Q: The target is the bacterial UPF0102 protein HOJ77_03100: MAKHNKLGKDGELIAFMVLQRDGYNILQTNWKFQKAEVDIIAQKDGFLIFIEVKTRGSKKFGNPSDSIDKKKISLYKDAVEGYLEQYPSELEVRFDVVNIIIGKDETEIEHIPNAF
The starting antibody Fv, numbered sequentially along each chain, is: VH: QVQLTESGPGLVAPSQSLSITCTVSGFDIENKTLHWVRQPPGKGLEWLVVIHIFDIKFYNSALKSRLSISKDNSKSQVFLKMNSLQTDDTAMYYCARPPPDDYWGQGTTLTVSS VL: DIELTQSPATLSVTPGDSVSLSCRASQSVSNYLHWYQQKSHESPRLLIKYASQLESGIPSRFSGSGSGTDFTLSINSVETEDFGMYFCQQSQDIPLTFGGGTKLEIK

The predicted pose of the binder on its target:
């Protein structure tokens, strides 16, 4: 069984549940447009929020949520354009990262608004 | 402190074009929306257009063929152009940020008359 | 387009009266319904956002209620500064639309 596939699915489910608990209206999960895939699209406080979920099985030095490569950012631009063409909206667009660290004893969750 | 200030020609002849400017201070227009709304004398408000992040634009479909919107991020300015003006385009023109914000310019009056 | 119908068109009252203004949407706007006041020769001023949230700096005599299609703006004990036009506005769908307004005037 591929542990990485299960770990990523578990992380996305955790992120979904945490965002719902925190009052986010979840609009899409695993939304695809051309080459882009957005893990979660949500709405809260006048924002349309495109969310990248990053999941790890252990704590590591450095925070990958502090940087998103330029190619990924370009794909998010395409996703925003595709989404707004299909679902016109005046809401401000925001890009967030949710970091999930699934450890043996506990799960750590970090939600970074306006991450990129 | 956010400030929106409209400027425009005031009086324009029919069939000519309008160009009005919203000058913005207090936030960066590159990643935020800005809307244009007009109000004919003694009447209600009519939403015209929004310019979004990545230059994404949505127009009031009734006016789309005559409207264009653009911005210059370095000058913090948003521009509304309207072609083929008629007398019923006479109105106060506002730039605005709607809820969750509440920022409106003072408006600029356009009169379309010979 | 989502049509907003405000009633009454005009409401004549004496200062100290309490009033309610109605806004009805042609389809659900959830809680994405906002209320503005506009006095003569002034820009609109936000009173209530998201159906019921009082905007900062607005007196507590103003309140909003409703969801979906039926919304109410209430003013307890109208003051002389409250006379003017009141508009509802929806932000559920593009195009953004405004109601036709209710004029609150002195009796």
């Amino acid at each position: 069984m591929a542990k990485h596939n299960k770990l990523g699915k578990d992380g996305e489910l955790i992120a979904f549940m945490v965002l719902q608990r925190d009052g986010y209206n979840i609009l899409q999960t695993n939304w695809k447009f051309q080459k882009a895939e957005v893990d979660i699209i949500a709405q809260k406080d006048g924002f349309l929020i495109f969310i990248e979920v990053k999941t790890r099985g252990s704590k590591k030095f450095g925070n990958p949520s502090d940087s998103i490569d330029k190619k990924k950012i370009s794909l998010y631009k395409d996703a925003v354009e595709g989404y707004l063409e299909q679902y016109p909206s005046e809401l401000e667009v925001r890009f967030d990262v949710v970091n999930i660290i699934i450890g043996k004893d506990e799960t750590e969750i970090e939600h970074i608004p306006n991450a990129f | 402190q956010v400030q929106l200030t409209e400027s425009g020609p005031g009086l324009v002849a029919p069939s000519q074009s309008l160009s009005i400017t919203c000058t913005v201070s207090g936030f960066d227009i590159e990643n935020k929306t800005l809307h244009w709304v007009r109000q004919p004398p003694g009447k209600g408000l009519e939403w015209l257009v929004v310019i979004h992040i990545f230059d994404i634009k949505f127009y009031n479909s009734a006016l789309k063929s005559r409207l264009s919107i653009s911005k210059d991020n370095s000058k913090s300015q948003v521009f509304l152009k309207m072609n083929s003006l008629q007398t019923d385009d006479t109105a106060m023109y506002y730039c605005a940020r709607p809820p969750p914000d509440d920022y409106w310019g003072q408006g600029t009056t356009l009169t379309v008359s010979s | 387009d989502i049509e907003l119908t405000q009633s009454p068109a005009t409401l004549s009252v004496t200062p100290g009266d309490s009033v309610s203004l109605s806004c009805r949407a042609s389809q659900s706007v959830s809680n994405y319904l906002h209320w503005y006041q506009q006095k003569s020769h002034e820009s609109p001023r936000l009173l209530i956002k998201y159906a019921s949230q009082l905007e900062s700096g607005i007196p507590s005599r103003f309140s909003g209620s409703g969801s979906g299609t039926d919304f109410t703006l209430s003013i307890n004990s109208v003051e002389t500064e409250d006379f003017g036009m009141y508009f509802c506005q929806q932000s559920q769908d593009i195009p953004l639309t405004f109601g036709g307004g209710t004029k609150l005037e002195i009796k």

A: Every structure and outcome here is computed, not measured, with each effect judged by comparing predicted interfaces.

Q: The first mutant swaps heavy-chain Phe54 to Val and Ile56 to Arg, and light-chain Ile94 and Leu96 to His. The heavy-chain pair touch the target's helix at Lys77, Val80, Glu81 and Leu84, and the light-chain pair its loop at Ser89 and Glu90. What happens?

A: Computed binding drops sharply, and the starting design remains the current lead. The model cannot place the mutant reliably. Shrinking one hydrophobic side chain and making three polar probably costs too much packing, though no single swap can be blamed.

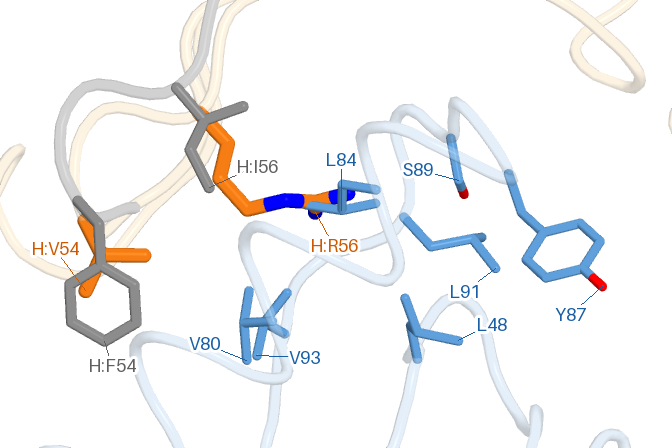
Heavy-chain Phe54 to Val and Ile56 to Arg are overlaid on the starting pose near target Val80 and Leu84, with old side chains gray, new ones orange and target residues blue. Throughout, dashed lines are the polar contacts of just the one model drawn; only those that persist from model to model count as bonds in the text.

Q: What about heavy-chain Asn31 to Phe, Thr33 to Val, Ile53 to Gln and Asp102 to Ser? Asn31 grazes target Glu92, Thr33 hydrogen-bonds to it, Ile53 rests on target Val93, and Asp102 has no steady partner.

A: This mutant is more likely to bind, by the model, and becomes the current lead. Val33 still touches Glu92 without the hydrogen bonds, while heavy-chain Lys32 gains a salt bridge to it. Gln53 adds a hydrogen bond to Val93's backbone. These polar pairings along the target's strand may explain the gain.

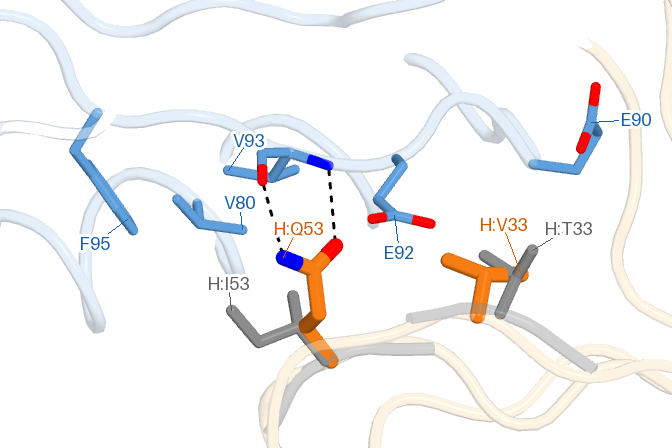
Heavy-chain Thr33 to Val and Ile53 to Gln are shown with target Glu92 and Val93.

Q: And heavy-chain His35 to Ser with Ile56 to Thr? They lie against target Glu90 and Glu81, respectively.

A: Computed binding goes down, so neither is kept. Ser35 loses Glu90, and Thr56 touches target Leu84 instead of Glu81. The smaller side chains probably fill the interface less well.

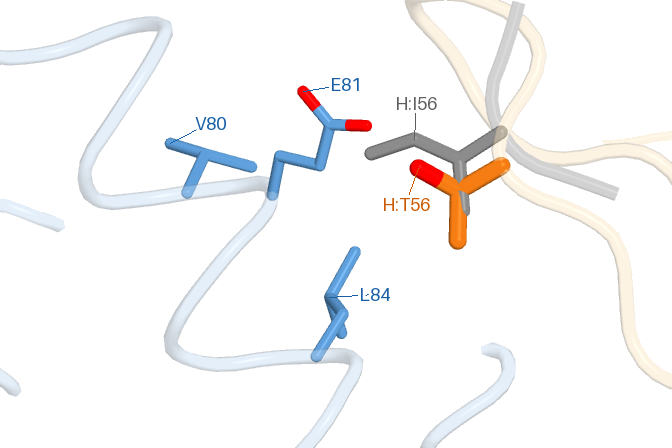
Heavy-chain Ile56 to Thr is shown with target Val80, Glu81 and Leu84.

Q: Heavy-chain Lys32 forms the salt bridge with target Glu92, and light-chain Ser91 touches target Glu90. How do Lys32 to Arg and Ser91 to Ala fare?

A: Computed binding is about level, and the current lead stands. Arg32 keeps the bridge and Ala91 still meets Glu90, suggesting that either positive side chain serves at heavy-chain 32.

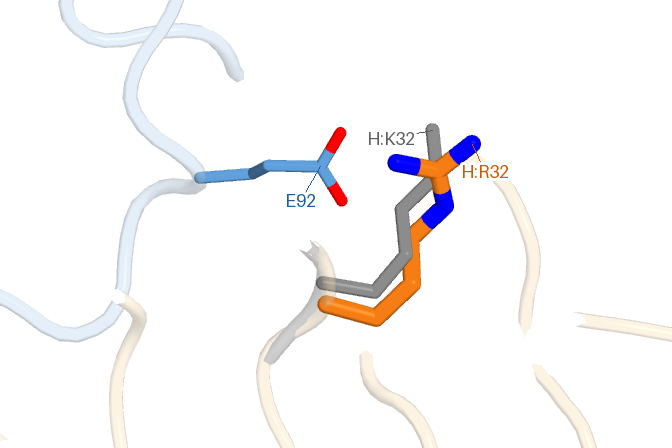
Heavy-chain Lys32 to Arg is shown with target Glu92.

Q: Suppose heavy-chain Val33 goes to Thr and Gln53 to Ile, with light-chain Tyr32 to Phe and Ser52 to Thr. Val33 touches target Glu92, Gln53 bonds to target Val93's backbone, Tyr32 bonds to target Gln43, and Ser52 has no stable contact.

A: The mutant is far less likely to bind, by the model, and is dropped. Thr33 regains its hydrogen bonds to Glu92, but heavy-chain Lys32 loses its salt bridge. Ile53 and light-chain Phe32 lack the polar groups for their predecessors' hydrogen bonds. Together these losses seem to outweigh what Thr33 restores.

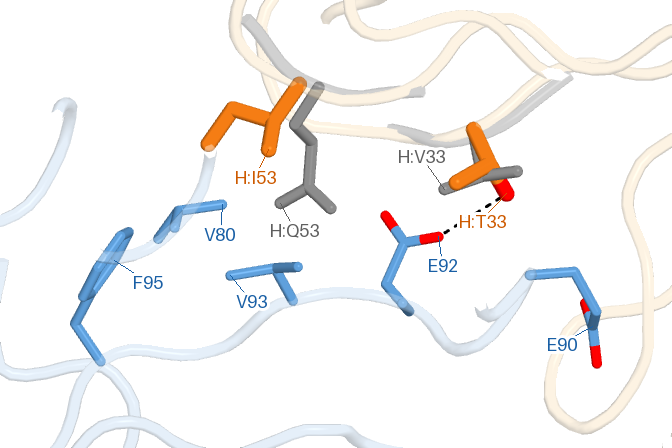
Heavy-chain Val33 to Thr and Gln53 to Ile are shown with target Glu92 and Val93.

Q: What of heavy-chain Phe31 to Leu and Pro100 to Ile? Phe31 brushes target Glu92, and Pro100, in CDR-H3, sits against target Phe47.

A: Computed binding falls, and both are discarded. Leu31 still brushes Glu92, while Ile100 reaches target Gly46, Phe47 and Glu92. The contacts do not explain the decline, though losing proline may loosen the loop.

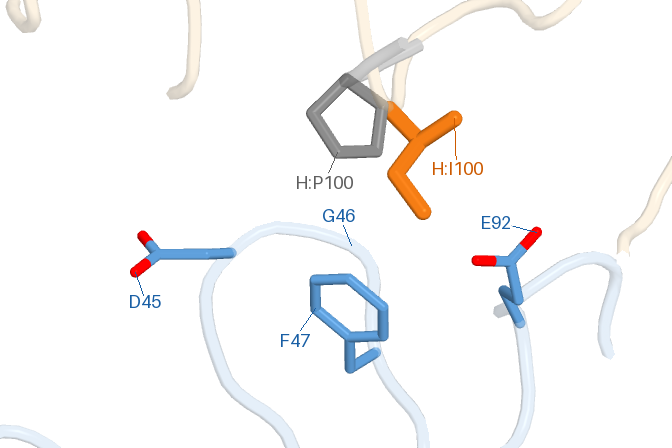
Heavy-chain Pro100 to Ile is shown with target Gly46, Phe47 and Glu92.

Q: Heavy-chain Phe58 covers target Leu84 and Pro88, and light-chain Tyr32 hydrogen-bonds to target Gln43. What follows from Phe58 to Leu with Tyr32 to Asp?

A: By the model, this mutant is less likely to bind, so the current lead stays. Leu58 leaves Leu84 for target Pro88 and Ser89, and the short Asp32 hardly reaches Gln43. Either lost ring could be responsible.

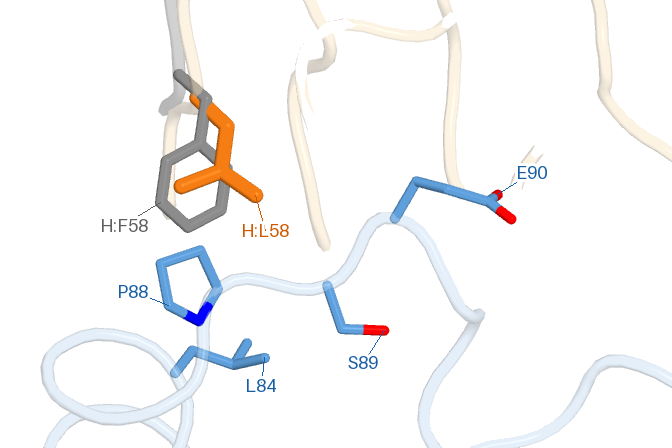
Heavy-chain Phe58 to Leu is shown with target Leu84, Pro88 and Ser89.

Q: Take heavy-chain Val33 to Pro, Phe54 to Ser and Ile56 to Ala, plus light-chain Ile94 to Thr. On the target, Val33 meets Glu92, Phe54 meets Lys77, Val80 and Phe95, Ile56 meets Glu81, and Ile94 meets Pro88 and Ser89.

A: Computed binding plunges, and nothing is carried forward. No dependable pose emerges. Stripping hydrophobic bulk from three contact positions is a plausible cause, and proline may also distort CDR-H1.

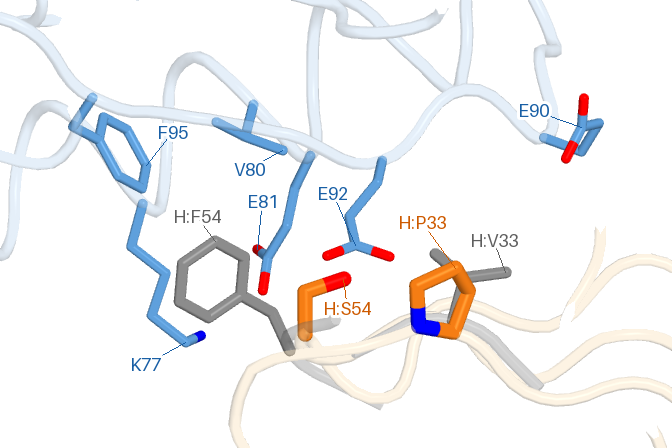
Heavy-chain Phe54 to Ser and Val33 to Pro are overlaid on the earlier pose near target Lys77, Val80, Glu92 and Phe95.

Q: How about light-chain Asp93 to Gln and Ile94 to Tyr? Asp93 has no steady contact, and Ile94 lies on target Pro88 and Ser89.

A: Computed binding goes up, making this the current lead. Tyr94 rests on Pro88, Gln93 skims it, and the pose shifts. In the heavy chain, Phe31 settles on target Glu92, Val33 moves to target Glu90 and Phe54 gains target Val93, while His35 and His52 lose contacts with the target's loop. Aromatic rings pack well against proline, and removing a negative charge may suit this acidic surface.

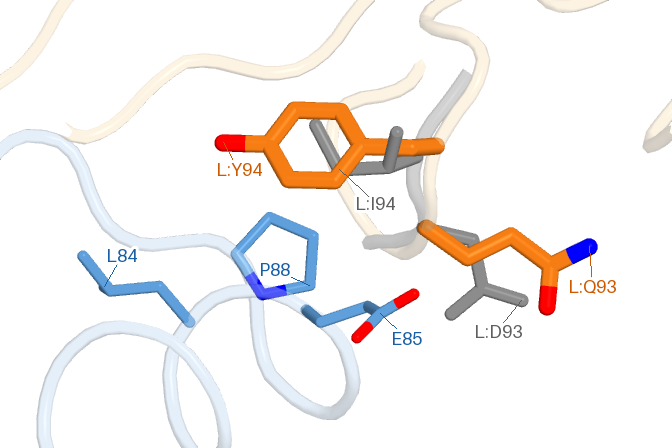
Light-chain Ile94 to Tyr and Asp93 to Gln are shown near target Pro88, with the old binder overlaid on the new pose.

Q: Heavy-chain Ile56 now touches target Val80 and Glu81, while light-chain Asn31 has no regular partner. What do Ile56 to Thr and Asn31 to Ser do?

A: They leave the antibody less likely to bind, by the model, and are not kept. Thr56 retains Glu81 but loses Val80. Both mutants with Thr56 decline, suggesting that the helix prefers a larger hydrophobic partner, though this swap never appears alone.

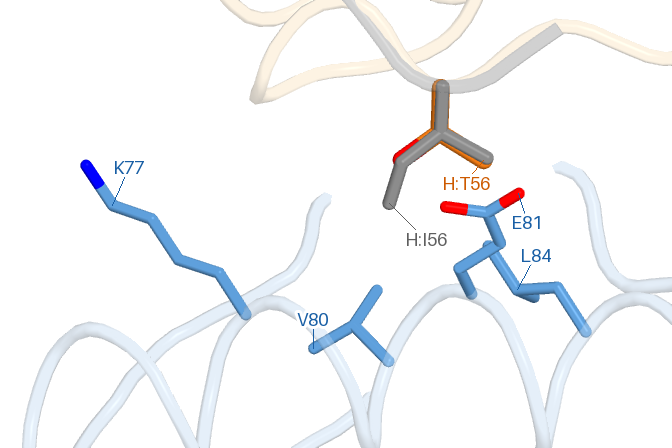
Heavy-chain Ile56 to Thr is shown with target Val80, Glu81 and Leu84.

Q: And heavy-chain Asp28 to Ser with light-chain Gln53 to Thr? Neither position touches the target consistently.

A: Computed binding is essentially unchanged, and the current lead holds. The new residues make no steady contact either, which probably explains it.

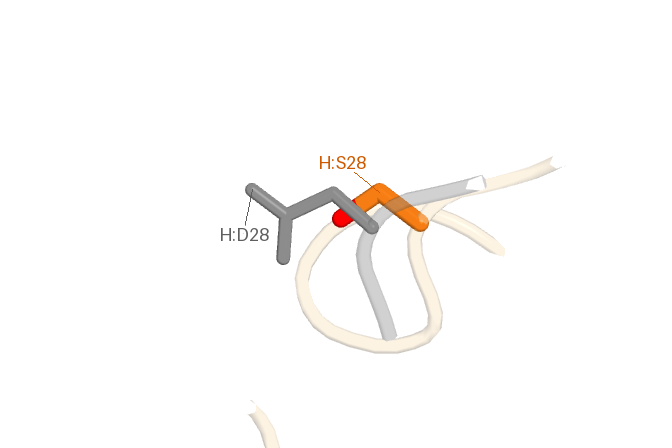
Heavy-chain Asp28 to Ser is shown, with no target residue close enough to draw.

Q: Consider heavy-chain Phe31 to His, His52 to Leu and Gln53 to Leu, with light-chain Gln92 to Val. On the target, Phe31 touches Glu92, His52 touches Leu84, Gln53 touches Glu92 and bonds to Val93's backbone, and Gln92 grazes Pro88.

A: The model finds this mutant much less likely to bind, so it is set aside. Its placement is too uncertain to read contacts from. Leucine's side chain cannot make Gln53's hydrogen bond, which is one possible cause among four swaps.

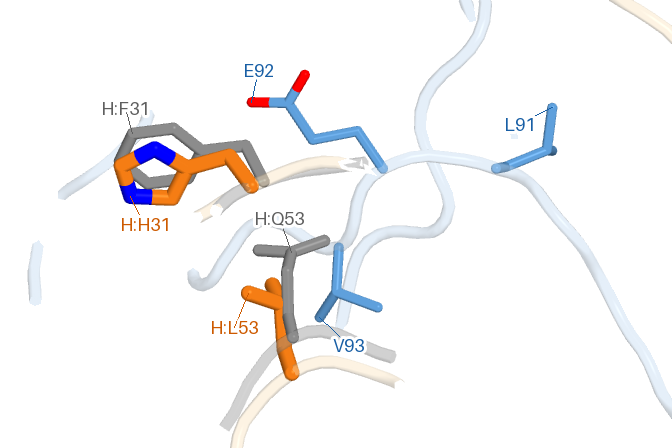
Heavy-chain Gln53 to Leu and Phe31 to His are overlaid on the earlier pose near target Glu92 and Val93.

Q: Heavy-chain Phe58 now spans target Glu81, Leu84 and Glu85, and light-chain Tyr94 covers target Pro88. What comes of Phe58 to Leu with Tyr94 to Glu?

A: Computed binding falls steeply, and the current lead is retained. Leu58 only skims target Leu84, Pro88 and Ser89, and several heavy-chain contacts revert to their earlier arrangement. Glu94 still touches Pro88 but brings negative charge to an acidic region. Both swaps may contribute.

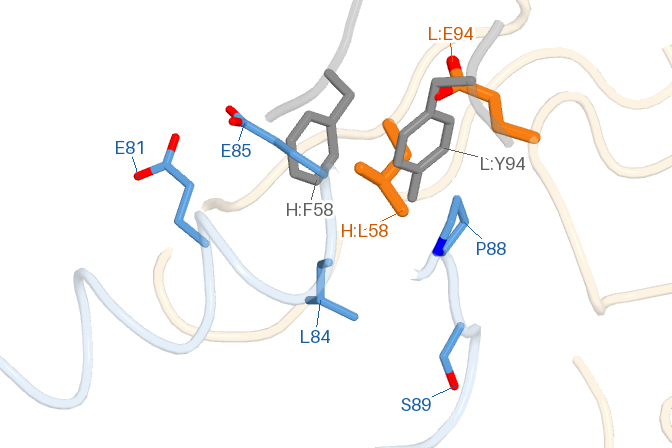
Heavy-chain Phe58 to Leu and light-chain Tyr94 to Glu are shown with target Glu81, Leu84, Glu85 and Pro88.

Q: What if heavy-chain Phe58, on that same helix, goes to Asn, and heavy-chain Pro98, against target Glu90, goes to Phe?

A: Computed binding goes down a long way, and neither swap survives. Phe98 makes a backbone hydrogen bond with Glu90, and heavy-chain His35 and Pro100 also reach that residue, but Asn58 hardly touches Leu84 and Glu85. Every mutant replacing Phe58 declines, which suggests its broad ring matters.

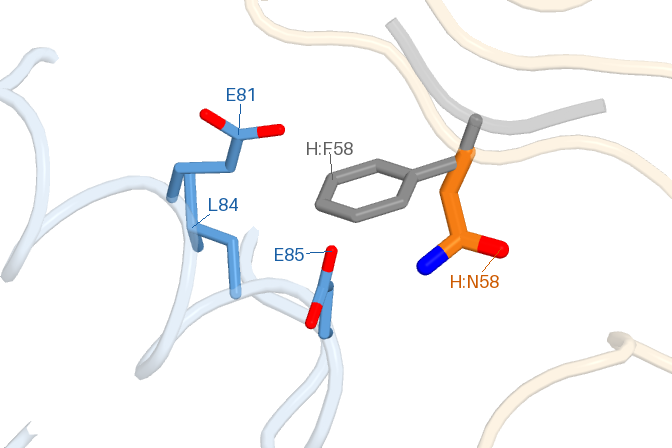
Heavy-chain Phe58 to Asn is shown with target Glu81, Leu84 and Glu85.

Q: And heavy-chain Pro98 to Leu with light-chain Gln92 to Asn? Pro98 touches target Glu90, and Gln92 grazes target Pro88.

A: This mutant is more likely to bind, by the model, and becomes the current lead. Both new residues touch those partners only lightly, but heavy-chain His35 and Pro100 close in on Glu90. Replacing Pro98 may let CDR-H3 settle around Glu90, as with Phe98, but here Phe58 is intact.

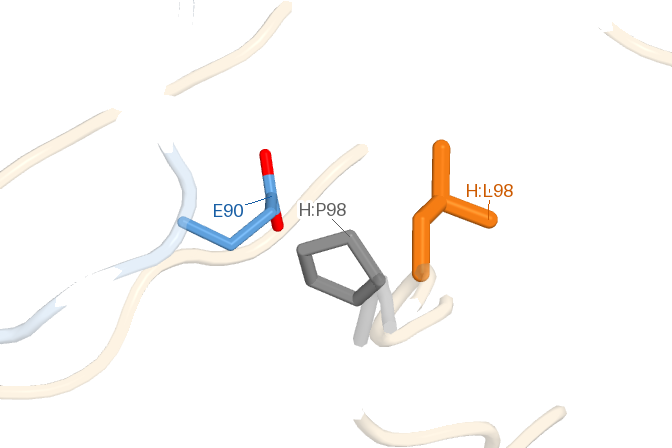
Heavy-chain Pro98 to Leu is shown with target Glu90.

Q: Which design is best overall?

A: That last mutant, which is far more likely to bind than the start, by the model, and has a confidently predicted interface. It carries heavy-chain Phe31, Val33, Gln53, Leu98 and Ser102, and light-chain Asn92, Gln93 and Tyr94.

Its sequence is: VH: QVQLTESGPGLVAPSQSLSITCTVSGFDIEFKVLHWVRQPPGKGLEWLVVIHQFDIKFYNSALKSRLSISKDNSKSQVFLKMNSLQTDDTAMYYCARLPPDSYWGQGTTLTVSS VL: DIELTQSPATLSVTPGDSVSLSCRASQSVSNYLHWYQQKSHESPRLLIKYASQLESGIPSRFSGSGSGTDFTLSINSVETEDFGMYFCQQSNQYPLTFGGGTKLEIK

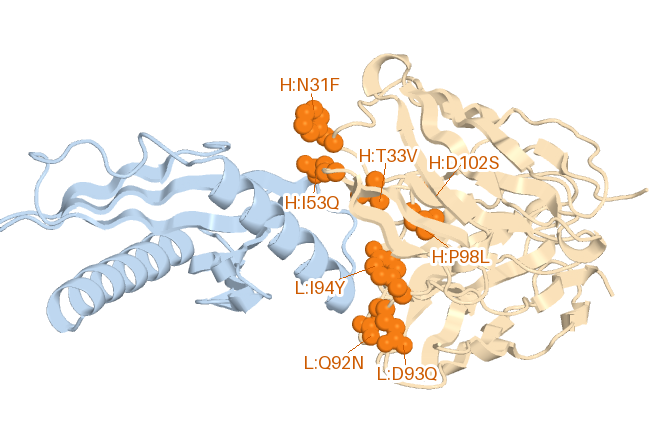
The whole complex is shown with the target pale blue, the binder pale orange and side chains that differ from the start as orange spheres.

Q: What does this target want from a binder?

A: The predictions favor hydrophobic bulk along the target's helix from Lys77 to Glu85, supplied by heavy-chain Phe54, Ile56 and Phe58, with His52 beside target Leu84. On the target's strand, they favor a positive side chain at heavy-chain 32 for Glu92 and a hydrogen-bonding one at heavy-chain 53 for Val93's backbone. In the target's loop, they favor a ring such as light-chain Tyr94 on Pro88, and heavy-chain His35 hydrogen-bonding to Glu90, with Val33 and Pro100 alongside.

They disfavor smaller or more polar residues at heavy-chain 54, 56 and 58, purely hydrophobic ones at heavy-chain 53, and an acid at light-chain 94. Because every mutant combines swaps, each preference is an inference.